# Side-chain changes in a minibinder against a Streptomyces BON domain

The site on this BON domain-containing protein from Streptomyces posed a problem of matching shape and polarity. Its strands and helix presented mostly aliphatic side chains, mixed with serines, exposed backbone groups and a few charges. A binder had to cover the nonpolar surface while leaving the polar groups with partners or access to water.

Target sequence: MLGARLHARQLTRTLGLSPGEVSVQVSDGRVTLSGTVPQESLIPIAVRLSESVDGVVDVTNHLRPAPDLAPDI

Starting minibinder, 94 residues: PLSEDELRAEFLQAFIKALLNAHSKKAGEILKEFENVVEEYGEAVKEEFEELKKMIKNGESPEEIADILTKIIRKIFREYRRRRRRRRRRKKKQ

Backbone model:
């Protein structure tokens, strides 16, 4: 259990999780979405995409809309 | 190889970033990162990935983009599980 979390953290650390972007954690088929999105309407779409993955049994949404994070303005 | 949960996290991270940045300046960078992930499974999803790139360039709706992303990720995990199941079967015979 802990080992899987550490490995996933290393992958996201290497990508340098851009501030204000999405972080995804998965453990035992449970997906946790964190971060901000440029439009609130994208939140249910991102959740639906996560639910479509084989083996995902639960999705916890912590995404928040952040209009001031408009991409690359 | 990564565990299934680690692979789900890696792919969902890339897929959701592609969805969220489809109409942004970063779309090209995100698609390159996504292409690297897809390359290992690329024969199975090559046509869908090309369609995704076209849809993003054309400004298709987030719903349409999510639909093609769903097809891609399902195919990738079916192929990953097939390969991992085969690998696990070989290990169990030790």
């Amino acid at each position: 259990m802990l080992g899987a979390r550490l490995h996933a953290r290393q992958l996201t650390r290497t990508l340098g999780l851009s501030p204000g972007e999405v972080s995804v954690q998965v453990s035992d088929g449970r997906v946790t979405l964190s971060g901000t999105v440029p439009q609130e309407s994208l939140i249910p779409i991102a959740v639906r995409l996560s639910e479509s993955v084989d083996g995902v049994v639960d999705v916890t949404n912590h995404l928040r809309p952040a209009p001031d994070l408009a991409p690359d303005i | 190889p990564l565990s299934e949960d680690e692979l789900r996290a890696e792919f969902l991270q890339a897929f959701i970033k592609a969805l969220l940045n489809a109409h942004s300046k970063k779309a090209g960078e995100i698609l390159k990162e996504f292409e690297n992930v897809v390359e290992e499974y690329g024969e199975a999803v090559k046509e869908e990935f090309e369609e995704l790139k076209k849809m993003i360039k054309n400004g298709e709706s987030p719903e349409e983009i999510a639909d093609i992303l769903t097809k891609i990720i399902r195919k990738i995990f079916r192929e990953y599980r097939r390969r991992r199941r085969r690998r696990r079967r070989r290990k169990k015979k030790q």

All structures were predicted, and every binding outcome was inferred from them without measurement.

Initially, binder helix 1 lay along target V22, V24 and V26, while binder helix 4 followed the target from L42 to V53. Each round modified the reference, meaning the best design so far. Mutations always refer to the binder.

## 1. R8→L and R74→K

Together, R8→L and R74→K were predicted to leave binding about the same. The arginines had formed hydrogen bonds to the backbone of target D54 and S52, respectively. Binder L8 instead lay against target V26, V53 and V56, and K74 simply touched target S52. The salt bridge from binder D67 to target R48 disappeared, but binder R81 gained a hydrogen bond to the target D54 backbone, possibly compensating. Neither mutation was kept.

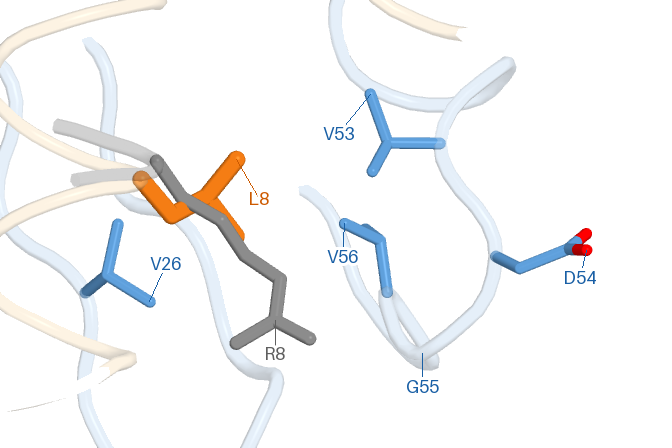
R8→L near target V26, V53, D54 and V56, with the old side chain gray, the new one orange and target residues blue. Each close-up shows one of several predicted models, with close polar atoms joined by dashes; the discussion ignores those that don't recur across predictions.

## 2. A9→W and Q13→H

The pair A9→W and Q13→H was predicted to impair binding. Where alanine had touched target V26, tryptophan spread across V24, Q25 and V26 and hydrogen-bonded to the V24 backbone. Histidine retained glutamine's contact with target V24 but lost its hydrogen bond to the V22 backbone, and the salt bridge to target R48 opened. The added surface apparently did not offset the costs, and both mutations were discarded.

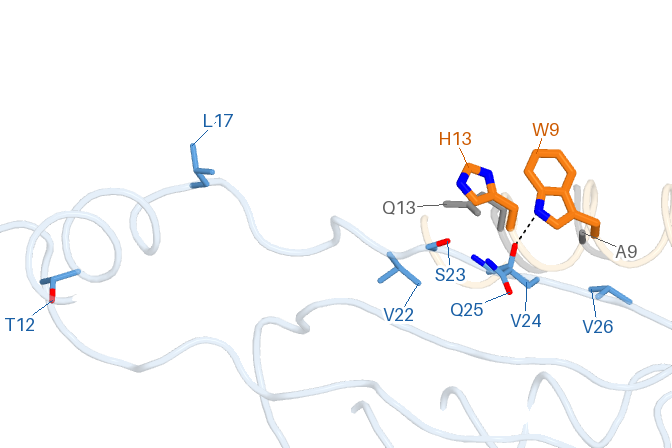
A9→W and Q13→H beside target V22 through V26.

## 3. A9→M and I16→Y

Combining A9→M with I16→Y was predicted to impair binding severely. Binder A9 had rested on target V26, and I16 on target V22 and L33. The variant could not be placed reliably, so crowding by the larger side chains remained only a possible explanation. The reference was unchanged.

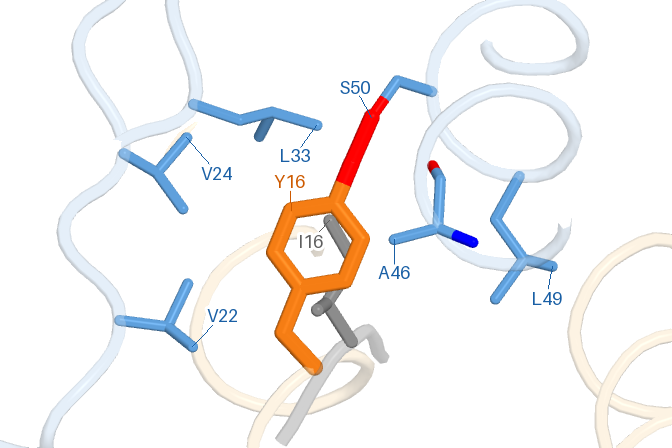
I16→Y with target V22, V24, L33 and A46.

## 4. R8→L and L12→H

A large impairment of binding was predicted for R8→L with L12→H. Binder L12 had sat among target V24, V31, S50 and V53; histidine hydrogen-bonded to S50 but no longer reached V31. Binder L8 touched only target V26. Since R8→L had been tolerated in round 1, a polar ring among valines was the likelier cause. The pair was dropped.

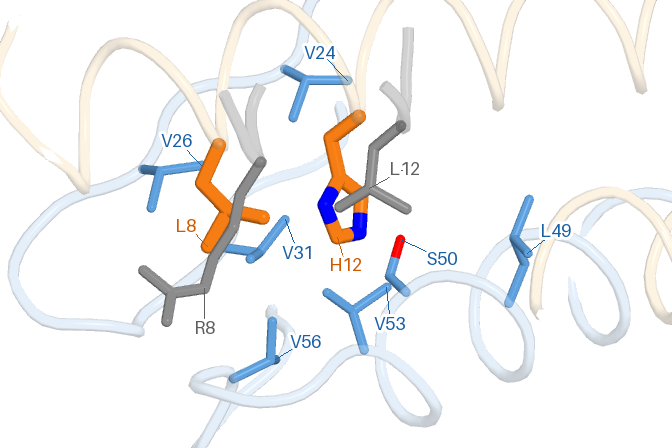
L12→H and R8→L among target V24, V26, V31, S50 and V53.

## 5. R8→L and T70→I

Together, R8→L and T70→I were predicted to improve binding. Threonine had met only target S52, whereas isoleucine also reached R48 and L49, plausibly because replacing a hydroxyl with hydrocarbon suited the leucine and the arginine's aliphatic stem. Binder L8 stayed against target V26 and V53, and binder R81 took over the hydrogen bond to the target D54 backbone. This round did not separate the two mutations, and both entered the reference.

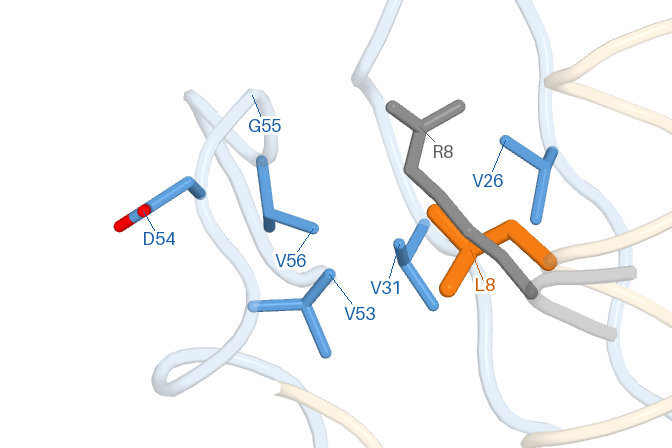
R8→L with target V26, V31, V53 and D54.

## 6. L19→Y

On its own, L19→Y was predicted to impair binding greatly. Leucine had contacted target I45 and A46, while tyrosine lay against L42, I45 and L49. Binder L20 also lost target P38, and binder P62 lost target L42. The ring may have been too large for the space over the small alanine, disturbing its neighbours. Leucine was retained.

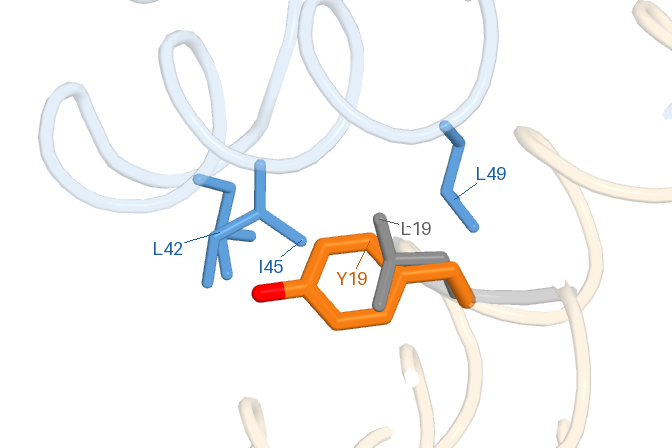
L19→Y near target L42, I45 and L49, with the old binder overlaid on the new pose.

## 7. E63→R and L69→R

Introducing E63→R and L69→R was predicted to impair binding sharply. Binder E63 had touched target I45 and used its backbone to hydrogen-bond with R48, while binder L69 had covered target L49. No dependable arrangement emerged for the variant. Added positive charge near target R48 or the loss of a nonpolar contact could have been responsible. Neither arginine was kept.

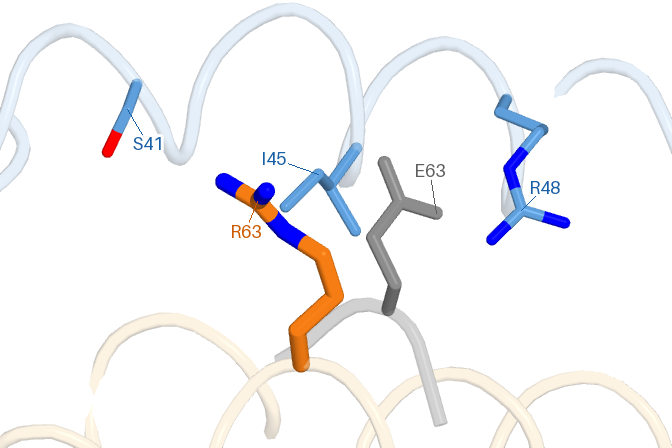
E63→R near target S41, I45 and R48, with the variant superposed on the earlier pose.

## 8. I70→Y and R74→E

Binding was predicted to be strongly impaired by I70→Y with R74→E. Tyrosine kept only target S52 among isoleucine's partners, and glutamate made no consistent contact where arginine had grazed that serine. The salt bridge to target R48 and the hydrogen bond to target D54 also vanished. This suggested a poorer fit of binder helix 4, without identifying either mutation as the cause. The reference stood.

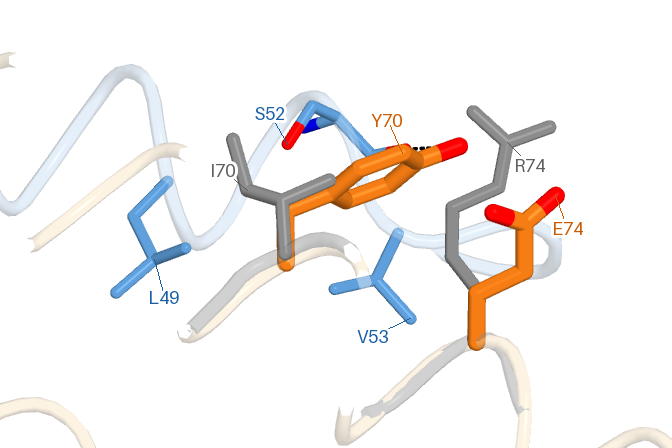
I70→Y and R74→E near target L49, S52 and V53, with the old binder overlaid on the new pose.

## 9. I16→R and I70→F

The combination of I16→R and I70→F was predicted to impair binding severely. Binder I16 had nestled against target V22, L33 and A46, and I70 against target R48, L49 and S52. The variant's placement was too uncertain to assign new contacts. Burying a charge at position 16 would plausibly be costly, although the phenyl ring could also have contributed. Both were discarded.

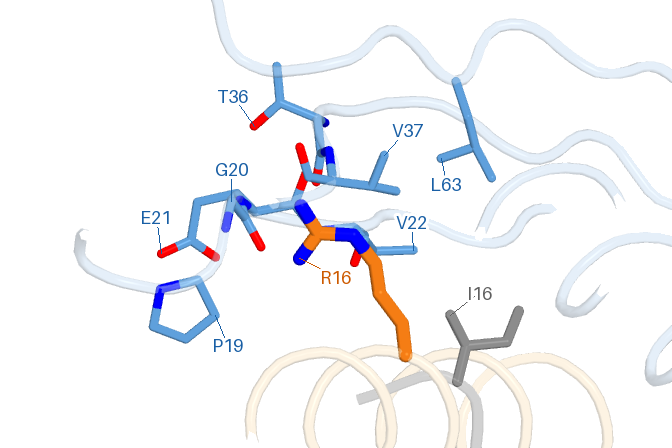
I16→R near target G20, E21, V22 and V37, with the variant superposed on the earlier pose.

## 10. I73→L

Predicted binding was essentially unchanged by I73→L. Both isomers rested on target V53, suggesting that this contact tolerated either branching pattern. A hydrogen bond appeared between binder E10 and target T12 without evident benefit, and the reference kept isoleucine.

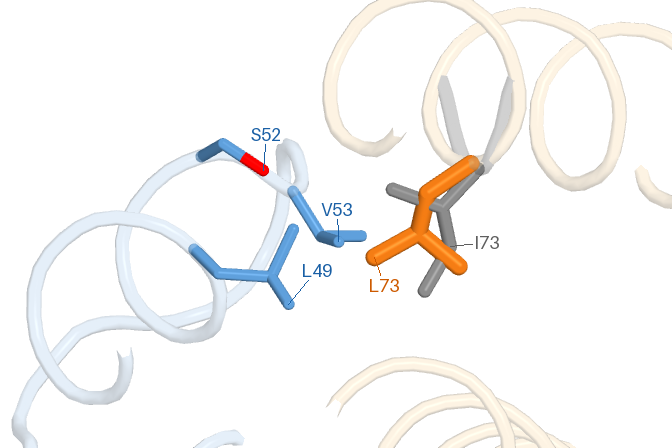
I73→L near target L49, S52 and V53, with the old binder overlaid on the new pose.

## 11. I70→T

The reversion I70→T was predicted to impair binding. Threonine still touched target S52 but gave up R48 and L49, and binder D67 lost its salt bridge. Because binder L8 remained in place, this comparison isolated position 70 and supported isoleucine as a source of the gain in round 5. Isoleucine stayed.

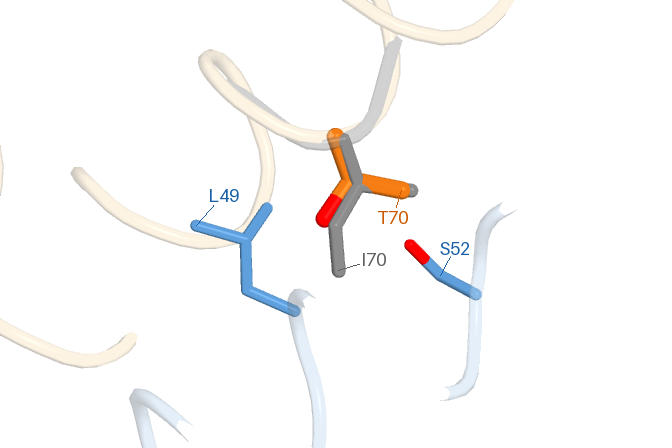
I70→T beside target L49 and S52, with the old binder overlaid on the new pose.

## 12. L20→A and P62→H

Combining L20→A with P62→H was predicted to improve binding. Leucine had leaned on target V37, P38 and L42, which alanine only skimmed, along with G20. Histidine contacted target L42, as proline had. Binder L19 also gained target L42, while binder Q13 exchanged its hydrogen bond to target V22 for a packing contact. These small rearrangements did not clearly explain the gain. Both mutations were carried forward.

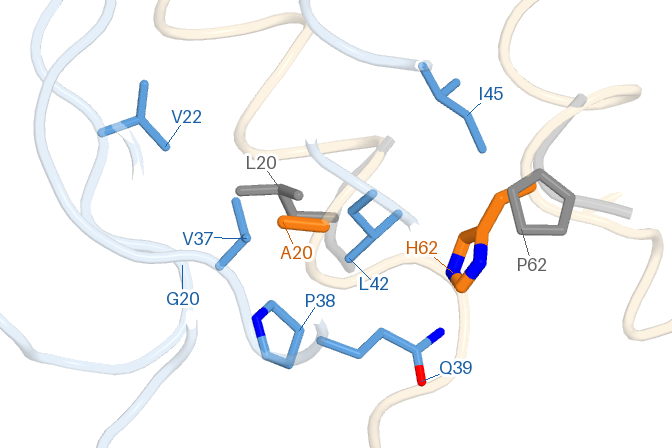
L20→A and P62→H around target V37, P38, L42 and I45.

## 13. A20→L

Restoring leucine through A20→L made little difference to predicted binding. The longer side chain replaced alanine's glancing contacts with packing against target V22, V37, P38 and L42, while the contacts newly gained by binder Q13 and L19 disappeared. The near equivalence pointed to P62→H as the likelier source of the preceding improvement. Alanine remained in the reference.

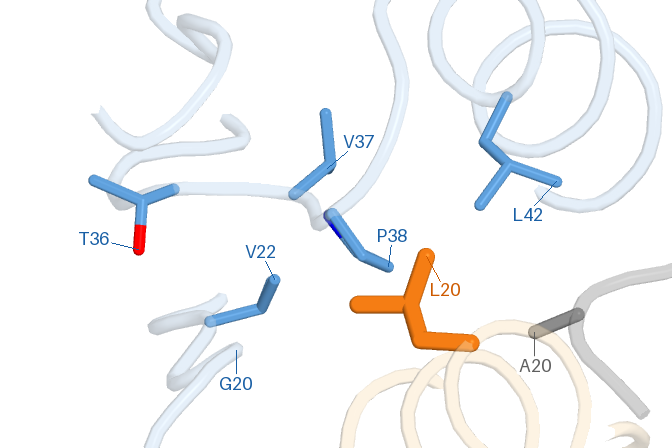
A20→L beside target V22, V37, P38 and L42.

## 14. F15→L and I16→Y

Paired, F15→L and I16→Y were predicted to impair binding greatly. Leucine settled against target L49, which phenylalanine had only brushed. Tyrosine kept target V22, L33 and A46, added V24 and L49, and hydrogen-bonded to S50 and the A46 backbone. However, the binder shifted on the target, perhaps to accommodate the ring. Excess bulk would also fit round 3, although I16→Y was never tested alone. Neither mutation was retained.

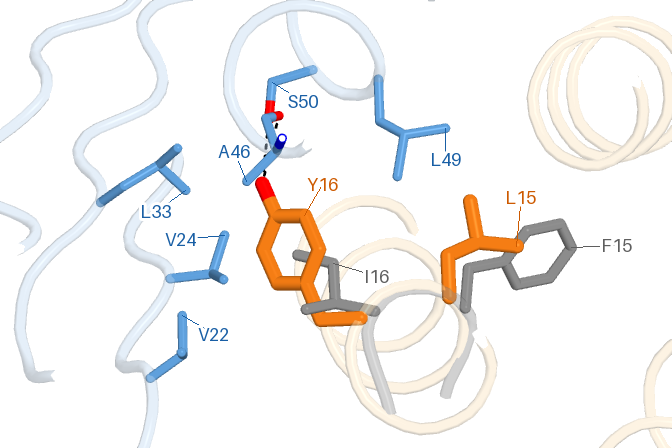
I16→Y and F15→L among target V22, L33, A46, L49 and S50, with the old binder overlaid on the new pose.

## 15. F49→L

On its own, F49→L was predicted to improve binding. This position lay in binder helix 3, where neither side chain made a persistent contact with the target. The interface therefore offered no explanation, although an effect on the binder's own packing was conceivable. The variant became the reference.

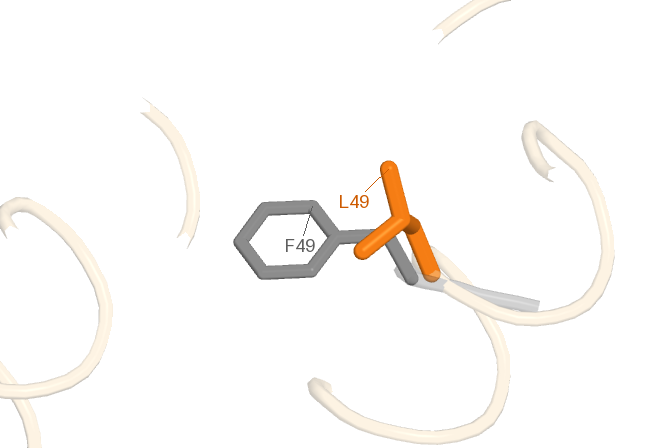
Binder F49→L, with no target residue near enough to be drawn.

## 16. I70→L

Binding was predicted to be impaired by I70→L. Leucine kept target L49 and S52 but lost R48; the binder also moved, and its Q13 gained target S23. Since the isomers share size and nonpolar character, the difference suggested that isoleucine's β-branched shape fitted this surface better. The mutation was dropped.

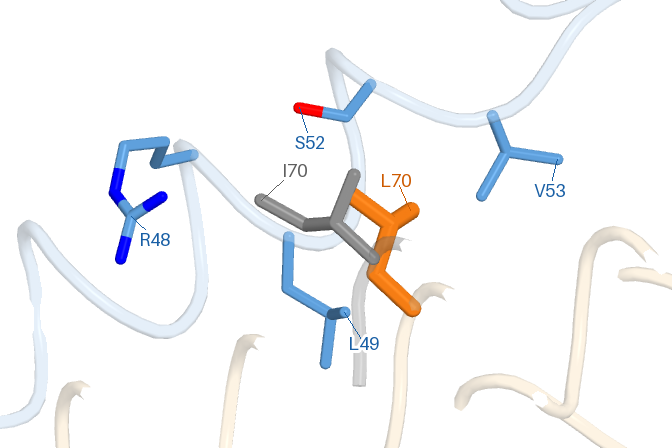
I70→L with target R48, L49, S52 and V53.

## 17. A9→H

The mutation A9→H was predicted to impair binding. Alanine had fitted against target V24 and V26, and histidine traded those contacts for a hydrogen bond to the V24 backbone. Binder L8 gained target V56 and binder L19 gained target A46, while binder Q13 lost target V22. A small residue probably allowed a closer fit to the strand, consistent with rounds 2 and 3. Alanine was kept.

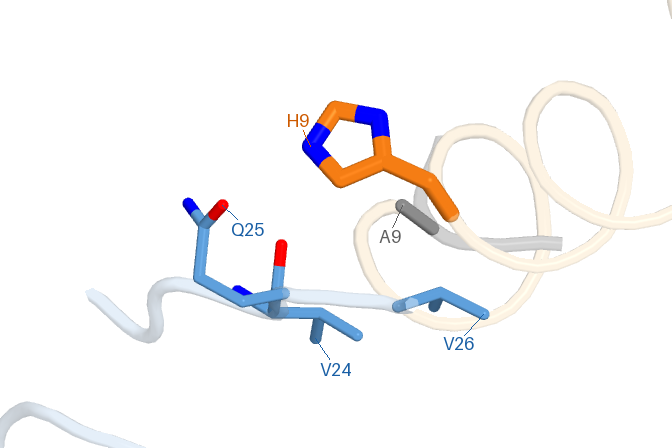
A9→H beside target V24, Q25 and V26.

## The resulting design

The best design was the reference from round 15, carrying R8→L, L20→A, F49→L, P62→H and T70→I. Together these were predicted to improve binding greatly over the start, and the interface was modelled with confidence.

Final sequence: PLSEDELLAEFLQAFIKALANAHSKKAGEILKEFENVVEEYGEAVKEELEELKKMIKNGESHEEIADILIKIIRKIFREYRRRRRRRRRRKKKQ

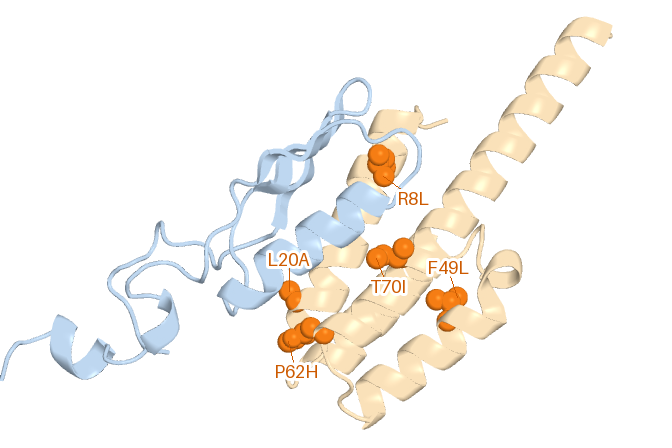
The whole final complex, with the target pale blue, the binder pale orange and side chains differing from the start as orange spheres.

## What the predictions favored

On binder helix 1, the predictions favored a compact, largely aliphatic face: A9 against target V24 and V26, L12 against target V24, V31 and S50, I16 against target V22, L33 and A46, and L19 against target L42 and I45.

On binder helix 4, the clearest preference was isoleucine at position 70, which spanned target R48, L49 and S52 and outperformed both threonine and leucine. Binder I73 and F77 covered target V53, and histidine appeared preferable to proline at binder position 62, beside target L42. Binder D67 and R74 formed salt bridges with target R48 and D54, respectively, while binder D5 and R81 hydrogen-bonded to target loop backbones, although none of these polar residues was tested alone. Binder position 20 accepted alanine or leucine, position 73 accepted isoleucine or leucine, and position 49 favored leucine over phenylalanine despite lying away from the interface.

The predictions argued against larger residues at binder position 9, aromatic rings at 16, 19 and 70, and polar or charged replacements at 12, 16 and 69, though much of that evidence came from paired mutations. Overall, they favored closely fitting nonpolar side chains over bulkier ones, even when the latter added contacts or hydrogen bonds.